Client: The target is a DUF4469 domain-containing protein from the Patescibacteria group, possibly just one domain of it: MNIKHIWSVLCKESVVNQDDNNISIYGVLEELSVFLTPAKETGEIPKKLGIPINYEIVSMWQRNKDVESAKAEIVYVFVDPENNELLKNTQIMEIPKASRRLRSRMKIVGMPLTKEGDYTFQVKIKEEGKSDFCLVAELPLEIKIKTEKTYRHSVR

The starting minibinder is: GPRNTSTLKFPGNVSAAPSPREVEVDPERGVLREIQTVTIRDRDGRVLVTATITNEYLDFDPALLADR

Modelled complex:
């Protein structure tokens, strides 16, 4: 492969140190609890939700030193517990001779949800000249959905 | 040439609008940054998702781009 995936992290925030260009990762996300209030008249929870939270996917990529440049399609996709794609970002990545490493920071506001359970951000790559994407990272996120009326006001 | 094309999708009847790509060079740290924001809106124009993508080319040497 002419482009290697080195690492990806799902987190609350990243900060690049201006003195040495190193990165700090804060709040690696593994589990998220969401508290929802049902609609007053129906008690219904929407089938699809957009939660206004901030989060990031940070990834490090490296070009093979023996090639002068490398080009690929990169896909970041967020899937729900039933493998439905909720967000999909597709990028054309080219790492030129002038640089060997690319750090990609995707800061997102808004997380789509469908139901509680196991979600995944997937990172995939298709190098130029190849026909198929390869999965290079899976970033799991367990989401628990709680309704305040159900938990706090539940009586026998 | 065009290097980074971003598409962001959210299920349903939504629109996605990428910003122009911004390019910054930090020669003191040897970094080139490409920055683009993609905003996804519902049919009423409300923002559902905003993604800001910063791609940083590390140890960047612009002299190596002049090779022809």
């Amino acid at each position: 492969m002419n482009i290697k995936h080195i690492w990806s992290v799902l987190c609350k925030e990243s900060v690049v140190n201006q003195d040495d260009n190193n990165i700090s990762i804060y709040g690696v996300l593994e589990e998220l609890s969401v508290f929802l209030t049902p609609a007053k008249e129906t008690g219904e929870i929407p089938k699809k939700l957009g939660i206004p939270i901030n989060y990031e996917i940070v990834s490090m990529w490296q070009r093979n030193k023996d090639v002068e440049s490398a080009k690929a399609e990169i896909v970041y996709v967020f899937v729900d517990p039933e493998n439905n794609e909720l967000l999909k970002n597709t990028q054309i990545m080219e790492i030129p001779k002038a640089s060997r490493r690319l750090r990609s920071r995707m800061k997102i506001v808004g997380m789509p949800l469908t139901k509680e359970g196991d979600y995944t951000f997937q990172v995939k790559i298709k190098e130029e000249g190849k026909s198929d994407f390869c999965l290079v990272a899976e970033l799991p996120l367990e989401i628990k959905i709680k309704t305040e009326k159900t938990y706090r006001h539940s009586v026998r | 040439g065009p290097r980074n094309t971003s598409t962001l999708k959210f299920p349903g009847n939504v629109s996605a609008a990428p910003s122009p790509r911004e390019v910054e060079v930090d020669p003191e740290r040897g970094v080139l940054r490409e920055i683009q924001t993609v905003t996804i809106r519902d049919r009423d124009g409300r923002v559902l998702v905003t993604a800001t993508i910063t791609n940083e080319y590390l140890d960047f040497d612009p002299a190596l781009l002049a090779d022809r």

Consultant: All structures and binding outcomes here are computed, not measured.

Client: The first design swaps the binder's Lys9 to Glu, Phe10 to Met and Leu65 to Asp. On the target, Lys9 pairs backbones with Lys88, Phe10 rests on Pro112 and Leu65 on Ala98. Is it predicted to bind less or more avidly?

Consultant: More avidly, so it becomes the reference, the best design so far. Glu9 and Met10 keep those contacts, Asp65 lets go, and binder Ser6 gains a hydrogen bond to target Asn89. Removing a positive charge near Lys88 may help.

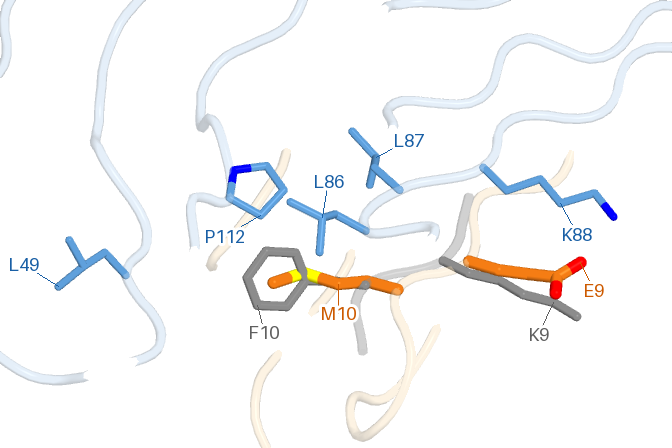
Phe10 to Met and Lys9 to Glu near target Lys88 and Pro112, with old side chains gray, new ones orange and target residues blue. Only one of the repeated predictions is pictured each time, with dashes for its possible hydrogen bonds; the text goes by what most predictions agree on, which may be fewer bonds.

Client: Take Ser6 to Pro, Glu9 to Leu, Met10 to Ile and Thr54 to Val. The first three hold the contacts just described; Thr54 pairs backbones with target Arg105. Would you predict a stronger or weaker binder?

Consultant: Weaker. Val54 stays paired and Ile10 moves to target Leu87, but the hydrogen bonds to Lys88 and Asn89 vanish. Proline, lacking an amide hydrogen, probably disrupts the binder's first strand.

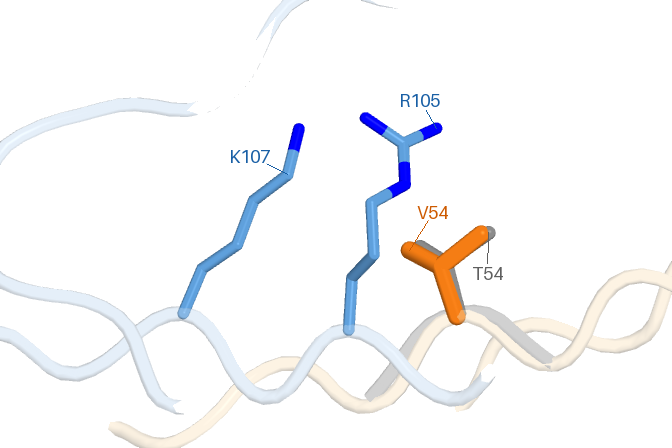
Thr54 to Val beside target Arg105 and Lys107.

Client: Consider Asn4 to Leu, Thr5 to Arg, Ser6 to Ala and Ile35 to Thr. Thr5 pairs with target Ile92 and Ser6 bonds to Asn89; the others have no lasting partner. Can this out-bind the reference in the predictions?

Consultant: Yes, and it becomes the reference. Arg5 stays paired and also lies against Ile92, while Leu4 and Ala6 graze the same target strand. Binder Pro2 reaches target Pro96. The added packing plausibly outweighs serine's lost bond.

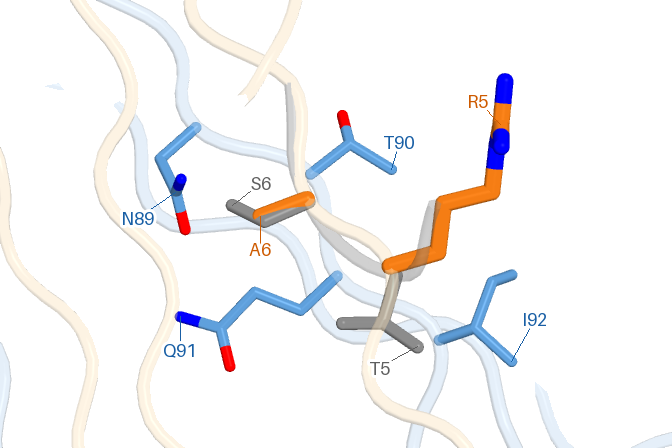
Thr5 to Arg and Ser6 to Ala along target Asn89 to Ile92.

Client: State the predicted effect of Pro2 to Ile, Arg5 to Val, Thr54 to Trp and Asp59 to Gln. On the target, Pro2 touches Pro96, Arg5 Ile92 and Thr54 Arg105, while Asp59 salt-bridges Arg101.

Consultant: The interaction is greatly diminished. Ile2 moves to target Glu94, Val5 keeps Ile92, and Trp54 lies across Arg105 and Lys107. Gln59 reduces the salt bridge to a neutral hydrogen bond, a likely cost on this basic patch.

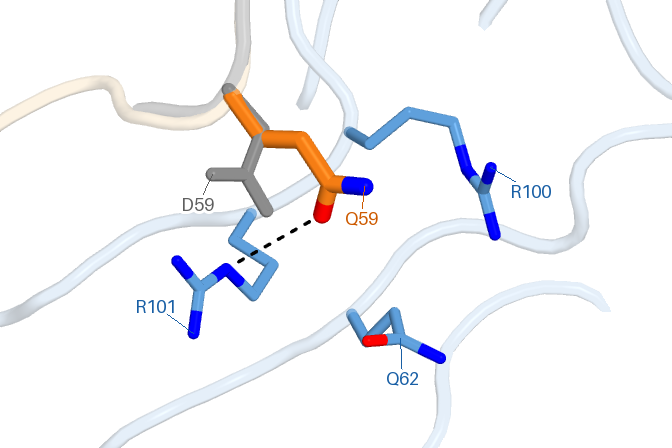
Asp59 to Gln near target Arg100 and Arg101.

Client: What's the likely effect of Pro18 to Ala, Leu32 to Arg, Arg43 to Ala and Ile53 to Val? Only Ile53 touches the target, at Gln91 and Met106.

Consultant: A predicted gain, making this the reference. Val53 keeps both contacts. Binder Arg3 replaces Pro2 against target Pro96 and salt-bridges Glu94, though backbone bonds to Arg100 go. The bridge may explain the gain, but no single swap can be credited.

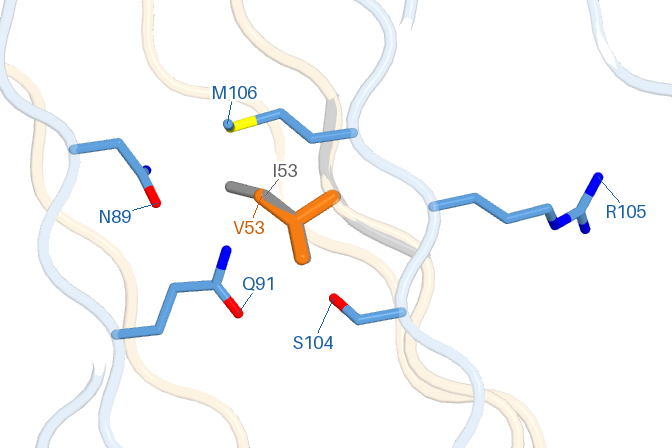
Ile53 to Val near target Gln91 and Met106.

Client: Now Leu58 to Ala, Asp61 to Ser and Arg68 to Ala. Leu58 nestles against target Met60, Arg101 and Arg103, Asp61 bonds to Ala98's backbone, and Arg68 brushes Glu94. Is predicted binding less or more avid?

Consultant: Much less avid. All three positions disengage and the binder shifts. Leucine probably anchors this loop against methionine and the arginines' hydrocarbon stems, which alanine is too short to do.

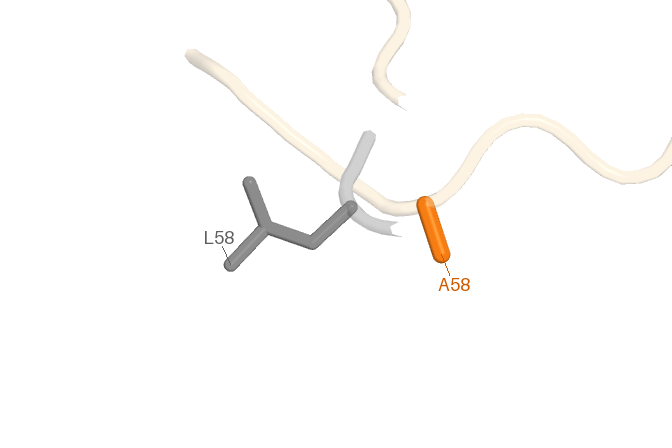
Leu58 to Ala, with the old binder laid onto the new pose and no target residue near enough to draw.

Client: Suppose Ala6 to Ile, Met10 to Arg, Val49 to Met and Arg68 to Lys. On the target, Ala6 grazes Gln91, Met10 touches Pro112, Val49 Leu87, and Arg68 skims Glu94. Stronger or weaker, as modelled?

Consultant: Far weaker. Ile6 settles on Gln91 and Met49 extends to Pro112, but Arg10 hardly reaches it, Lys68 detaches and binder Arg3 loses its bridge. A charge at position 10 probably suits this nonpolar patch poorly.

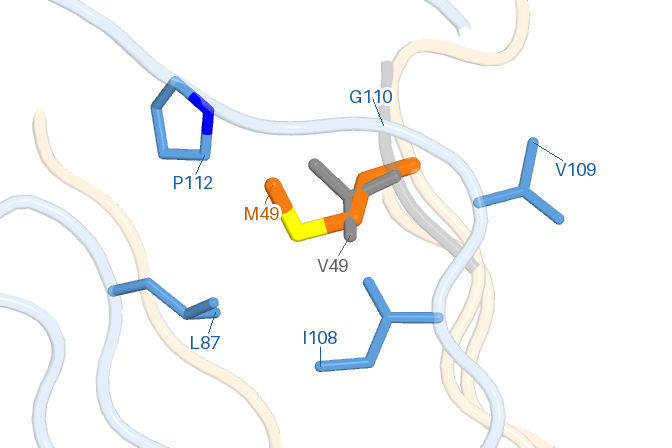
Val49 to Met near target Leu87 and Pro112.

Client: Try Arg3 to Met, Glu9 to Met and Tyr57 to Ser. Arg3 bridges target Glu94 and Glu9 pairs with Lys88. Tyr57 bonds to Glu94's backbone and covers Pro96, Ser99 and Leu102. Is this expected to beat the reference?

Consultant: No, it falls far short. The binder repositions, with Met3 on target Arg103, Met9 on Val109 and Ser57 touching nothing consistently. Losing both ring and bridge probably frees this end of the interface.

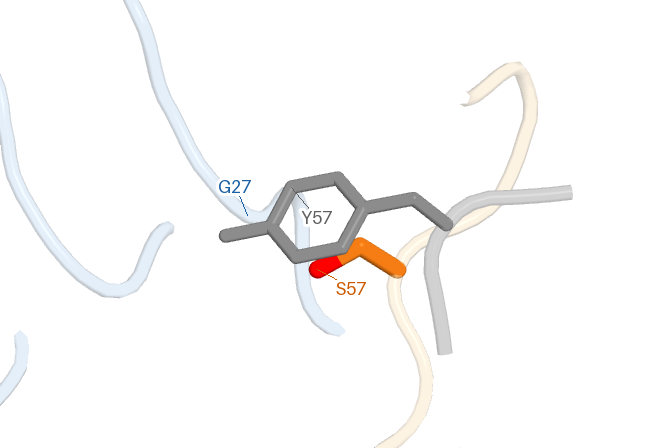
Tyr57 to Ser near target Gly27, with the old binder laid onto the new pose.

Client: How do Thr7 to Asn, Pro11 to Trp, Asn55 to Trp and Glu56 to Gly alter the modelled interaction? On the target, Thr7 bonds to Asn89 and Thr90, Pro11 touches Leu86, Asn55 bonds to Ser104, and Glu56 bridges Arg103 and Arg105.

Consultant: It is sharply diminished. The tryptophans add contacts, with target Lys48 and Met93 among others, but the binder moves, Asn7 comes unpaired and Gly56 forfeits the salt bridges. Crowding and lost charge pairing may both contribute.

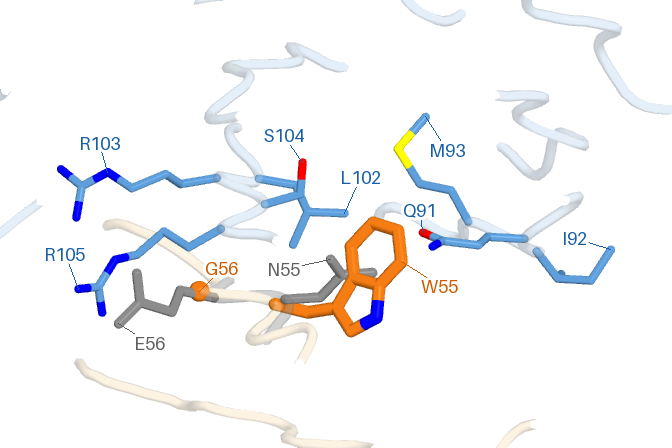
Asn55 to Trp and Glu56 to Gly near target Met93, Arg103 and Arg105.

Client: What should I expect from Arg3 to Gln, Pro11 to Ile, Val31 to Tyr and Leu64 to Phe? Their target partners are, in order, Glu94 and Pro96, Leu86, Asn21 faintly, and Lys97 and Ala98.

Consultant: A large predicted loss. Ile11 gains a backbone bond to Leu86, Tyr31 leans on Asn21 and Phe64 keeps its partners. However, Gln3 cannot form the salt bridge, and binder Tyr57 loses its bond to Glu94, which probably matters more.

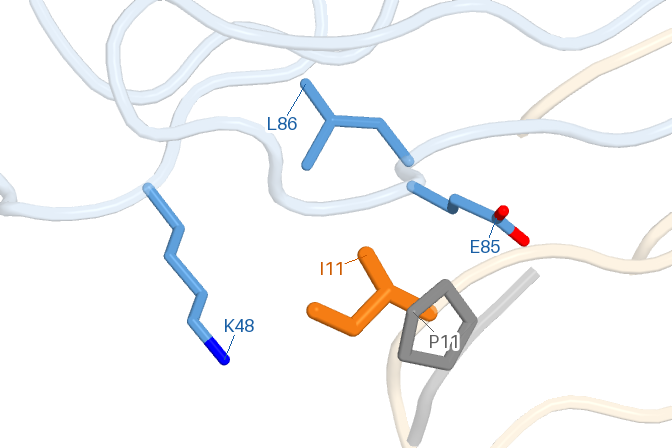
Pro11 to Ile beside target Lys48 and Leu86.

Client: Take Arg3 to His, Thr7 to Tyr, Val53 to Met and Asp61 to Tyr. These currently engage target Glu94, Thr90, Met106 and Ala98, respectively. Is the design predicted to bind less or more avidly?

Consultant: Far less avidly. No reliable binding arrangement emerges, so contacts cannot explain the result.

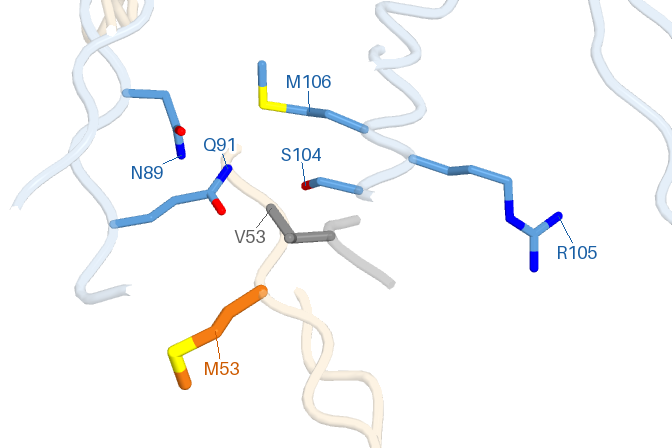
Val53 to Met near target Gln91 and Met106, with the variant laid onto the earlier pose.

Client: Consider Arg5 to Thr, Thr7 to Glu, Arg29 to Tyr and Glu56 to Gln. Arg5 and Thr7 pair with target Ile92 and Thr90, Arg29 bonds to Gln18, and Glu56 bridges Arg103 and Arg105. Would you predict stronger or weaker binding?

Consultant: Much weaker. The strand pairing survives, but Tyr29 leaves Gln18, Gln56 keeps only hydrogen bonds to Arg103, and binder Arg3's bridge goes. Glutamine has nearly glutamate's shape, suggesting the charge matters.

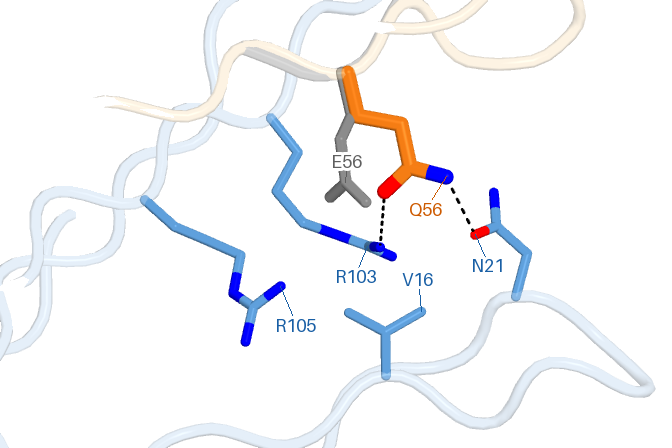
Glu56 to Gln beside target Arg103 and Arg105.

Client: Can Leu4 to Phe, Glu28 to Asp, Val53 to Ile and Asn55 to Ile beat the reference's predicted binding? On the target, Leu4 touches Gln91, Val53 Gln91 and Met106, and Asn55 Leu102 and Ser104; Glu28 has no partner.

Consultant: No, it falls far short. Phe4 keeps Gln91, Ile53 loses it, and Ile55 cannot hydrogen-bond to Ser104. Binder Arg3 and Tyr57 lose their bonds to Glu94. Isoleucine served at 53 earlier, so I suspect position 55 more.

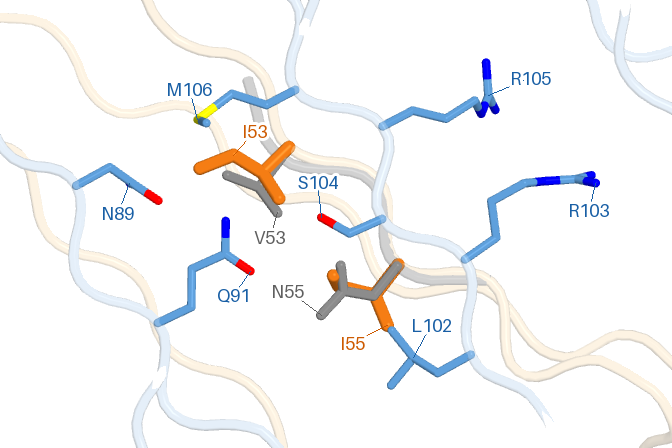
Asn55 to Ile and Val53 to Ile near target Gln91, Ser104 and Met106.

Client: State the computed effect of Thr52 to Trp, Val53 to Lys and Tyr57 to Leu. Thr52 pairs with target Lys107, Val53 touches Gln91 and Met106, and Tyr57 covers Pro96 and Leu102.

Consultant: The interaction is diminished. Trp52 adds packing on target Lys107 and Val109, and Lys53 bonds to Ser104. Leu57 still fills tyrosine's site but lacks the hydroxyl to reach Glu94. That retained bulk may explain why the loss is milder than with serine.

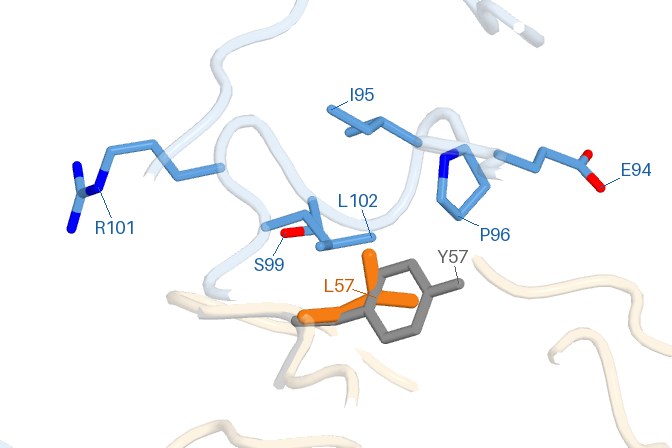
Tyr57 to Leu near target Glu94, Pro96 and Leu102.

Client: What's the likely effect of Arg3 to Phe, Met10 to Ala, Val53 to Ile and Asn55 to Ile? Their main target partners are Glu94, Pro112, Met106 and Ser104, respectively.

Consultant: A large predicted loss. The binder docks differently, with Phe3 near target Val16 and Arg103, Ala10 paired with Val109, and both isoleucines on target Leu32. Losing polar contacts that set the alignment may let it slip.

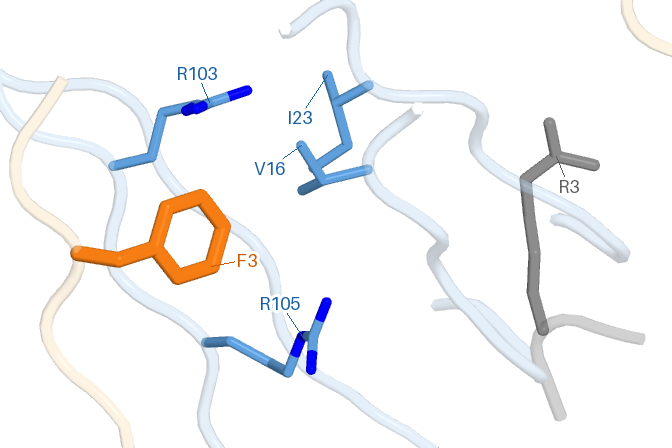
Arg3 to Phe near target Val16, Ile23, Arg103 and Arg105, with the old binder laid onto the new pose.

Client: Take Pro11 to Val, Arg29 to Glu, Asn55 to Ser and Leu64 to His. On the target, these touch Leu86, Gln18, Leu102 and Ser104, and Lys97 and Ala98, respectively. Less or more avid, by prediction?

Consultant: About equally avid, so the reference stays. Val11 adds a backbone bond to Leu86, Glu29 bonds to target Asn21 instead, and His64 keeps its partners. Ser55 retains only Leu102, suggesting that being small and polar matters more here than the Ser104 bond.

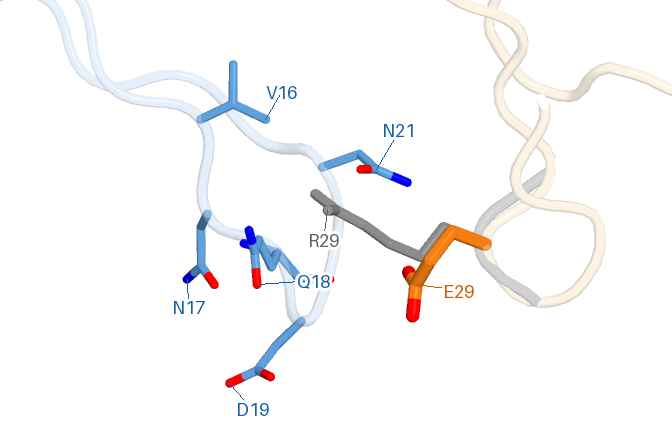
Arg29 to Glu near target Gln18 and Asn21.

Client: Which design is best overall?

Consultant: The fifth, carrying the swaps of the first and third as well as its own. It is predicted to bind far better than the start: GPRLRATLEMPGNVSAAASPREVEVDPERGVRRETQTVTIRDADGRVLVTATVTNEYLDFDPALDADR

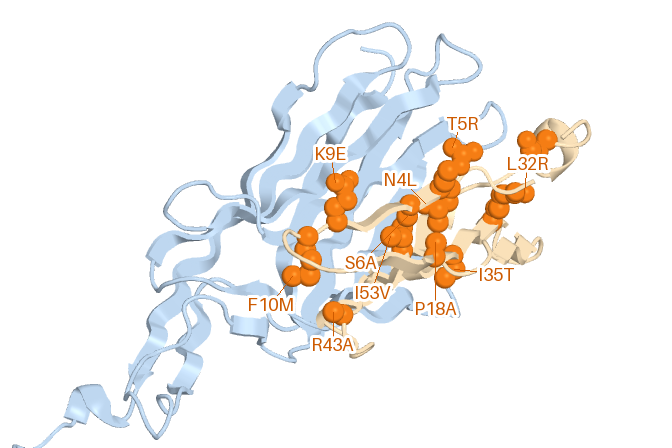
The final complex, target pale blue and binder pale orange, with side chains that differ from the start as orange spheres.

Client: What does this target want from a binder?

Consultant: The predictions favor two paired strands: binder residues 5 to 9 along target Lys88 to Ile92, and 50 to 56 along Arg103 to Val109. On the binder, they favor Arg3 facing target Glu94, acids at 56 and 59 facing the arginines, and Tyr57 and Leu58 for packing. Position 10 appears to suit methionine, 53 a compact hydrophobe, and 55 a small polar residue.

They disfavor proline in the first strand, neutralizing the salt bridges, shrinking 57 or 58, and large hydrophobes at 55. Extra contacts from bulky residues repeatedly fail to offset such losses. Since every design combines swaps, each preference remains an inference.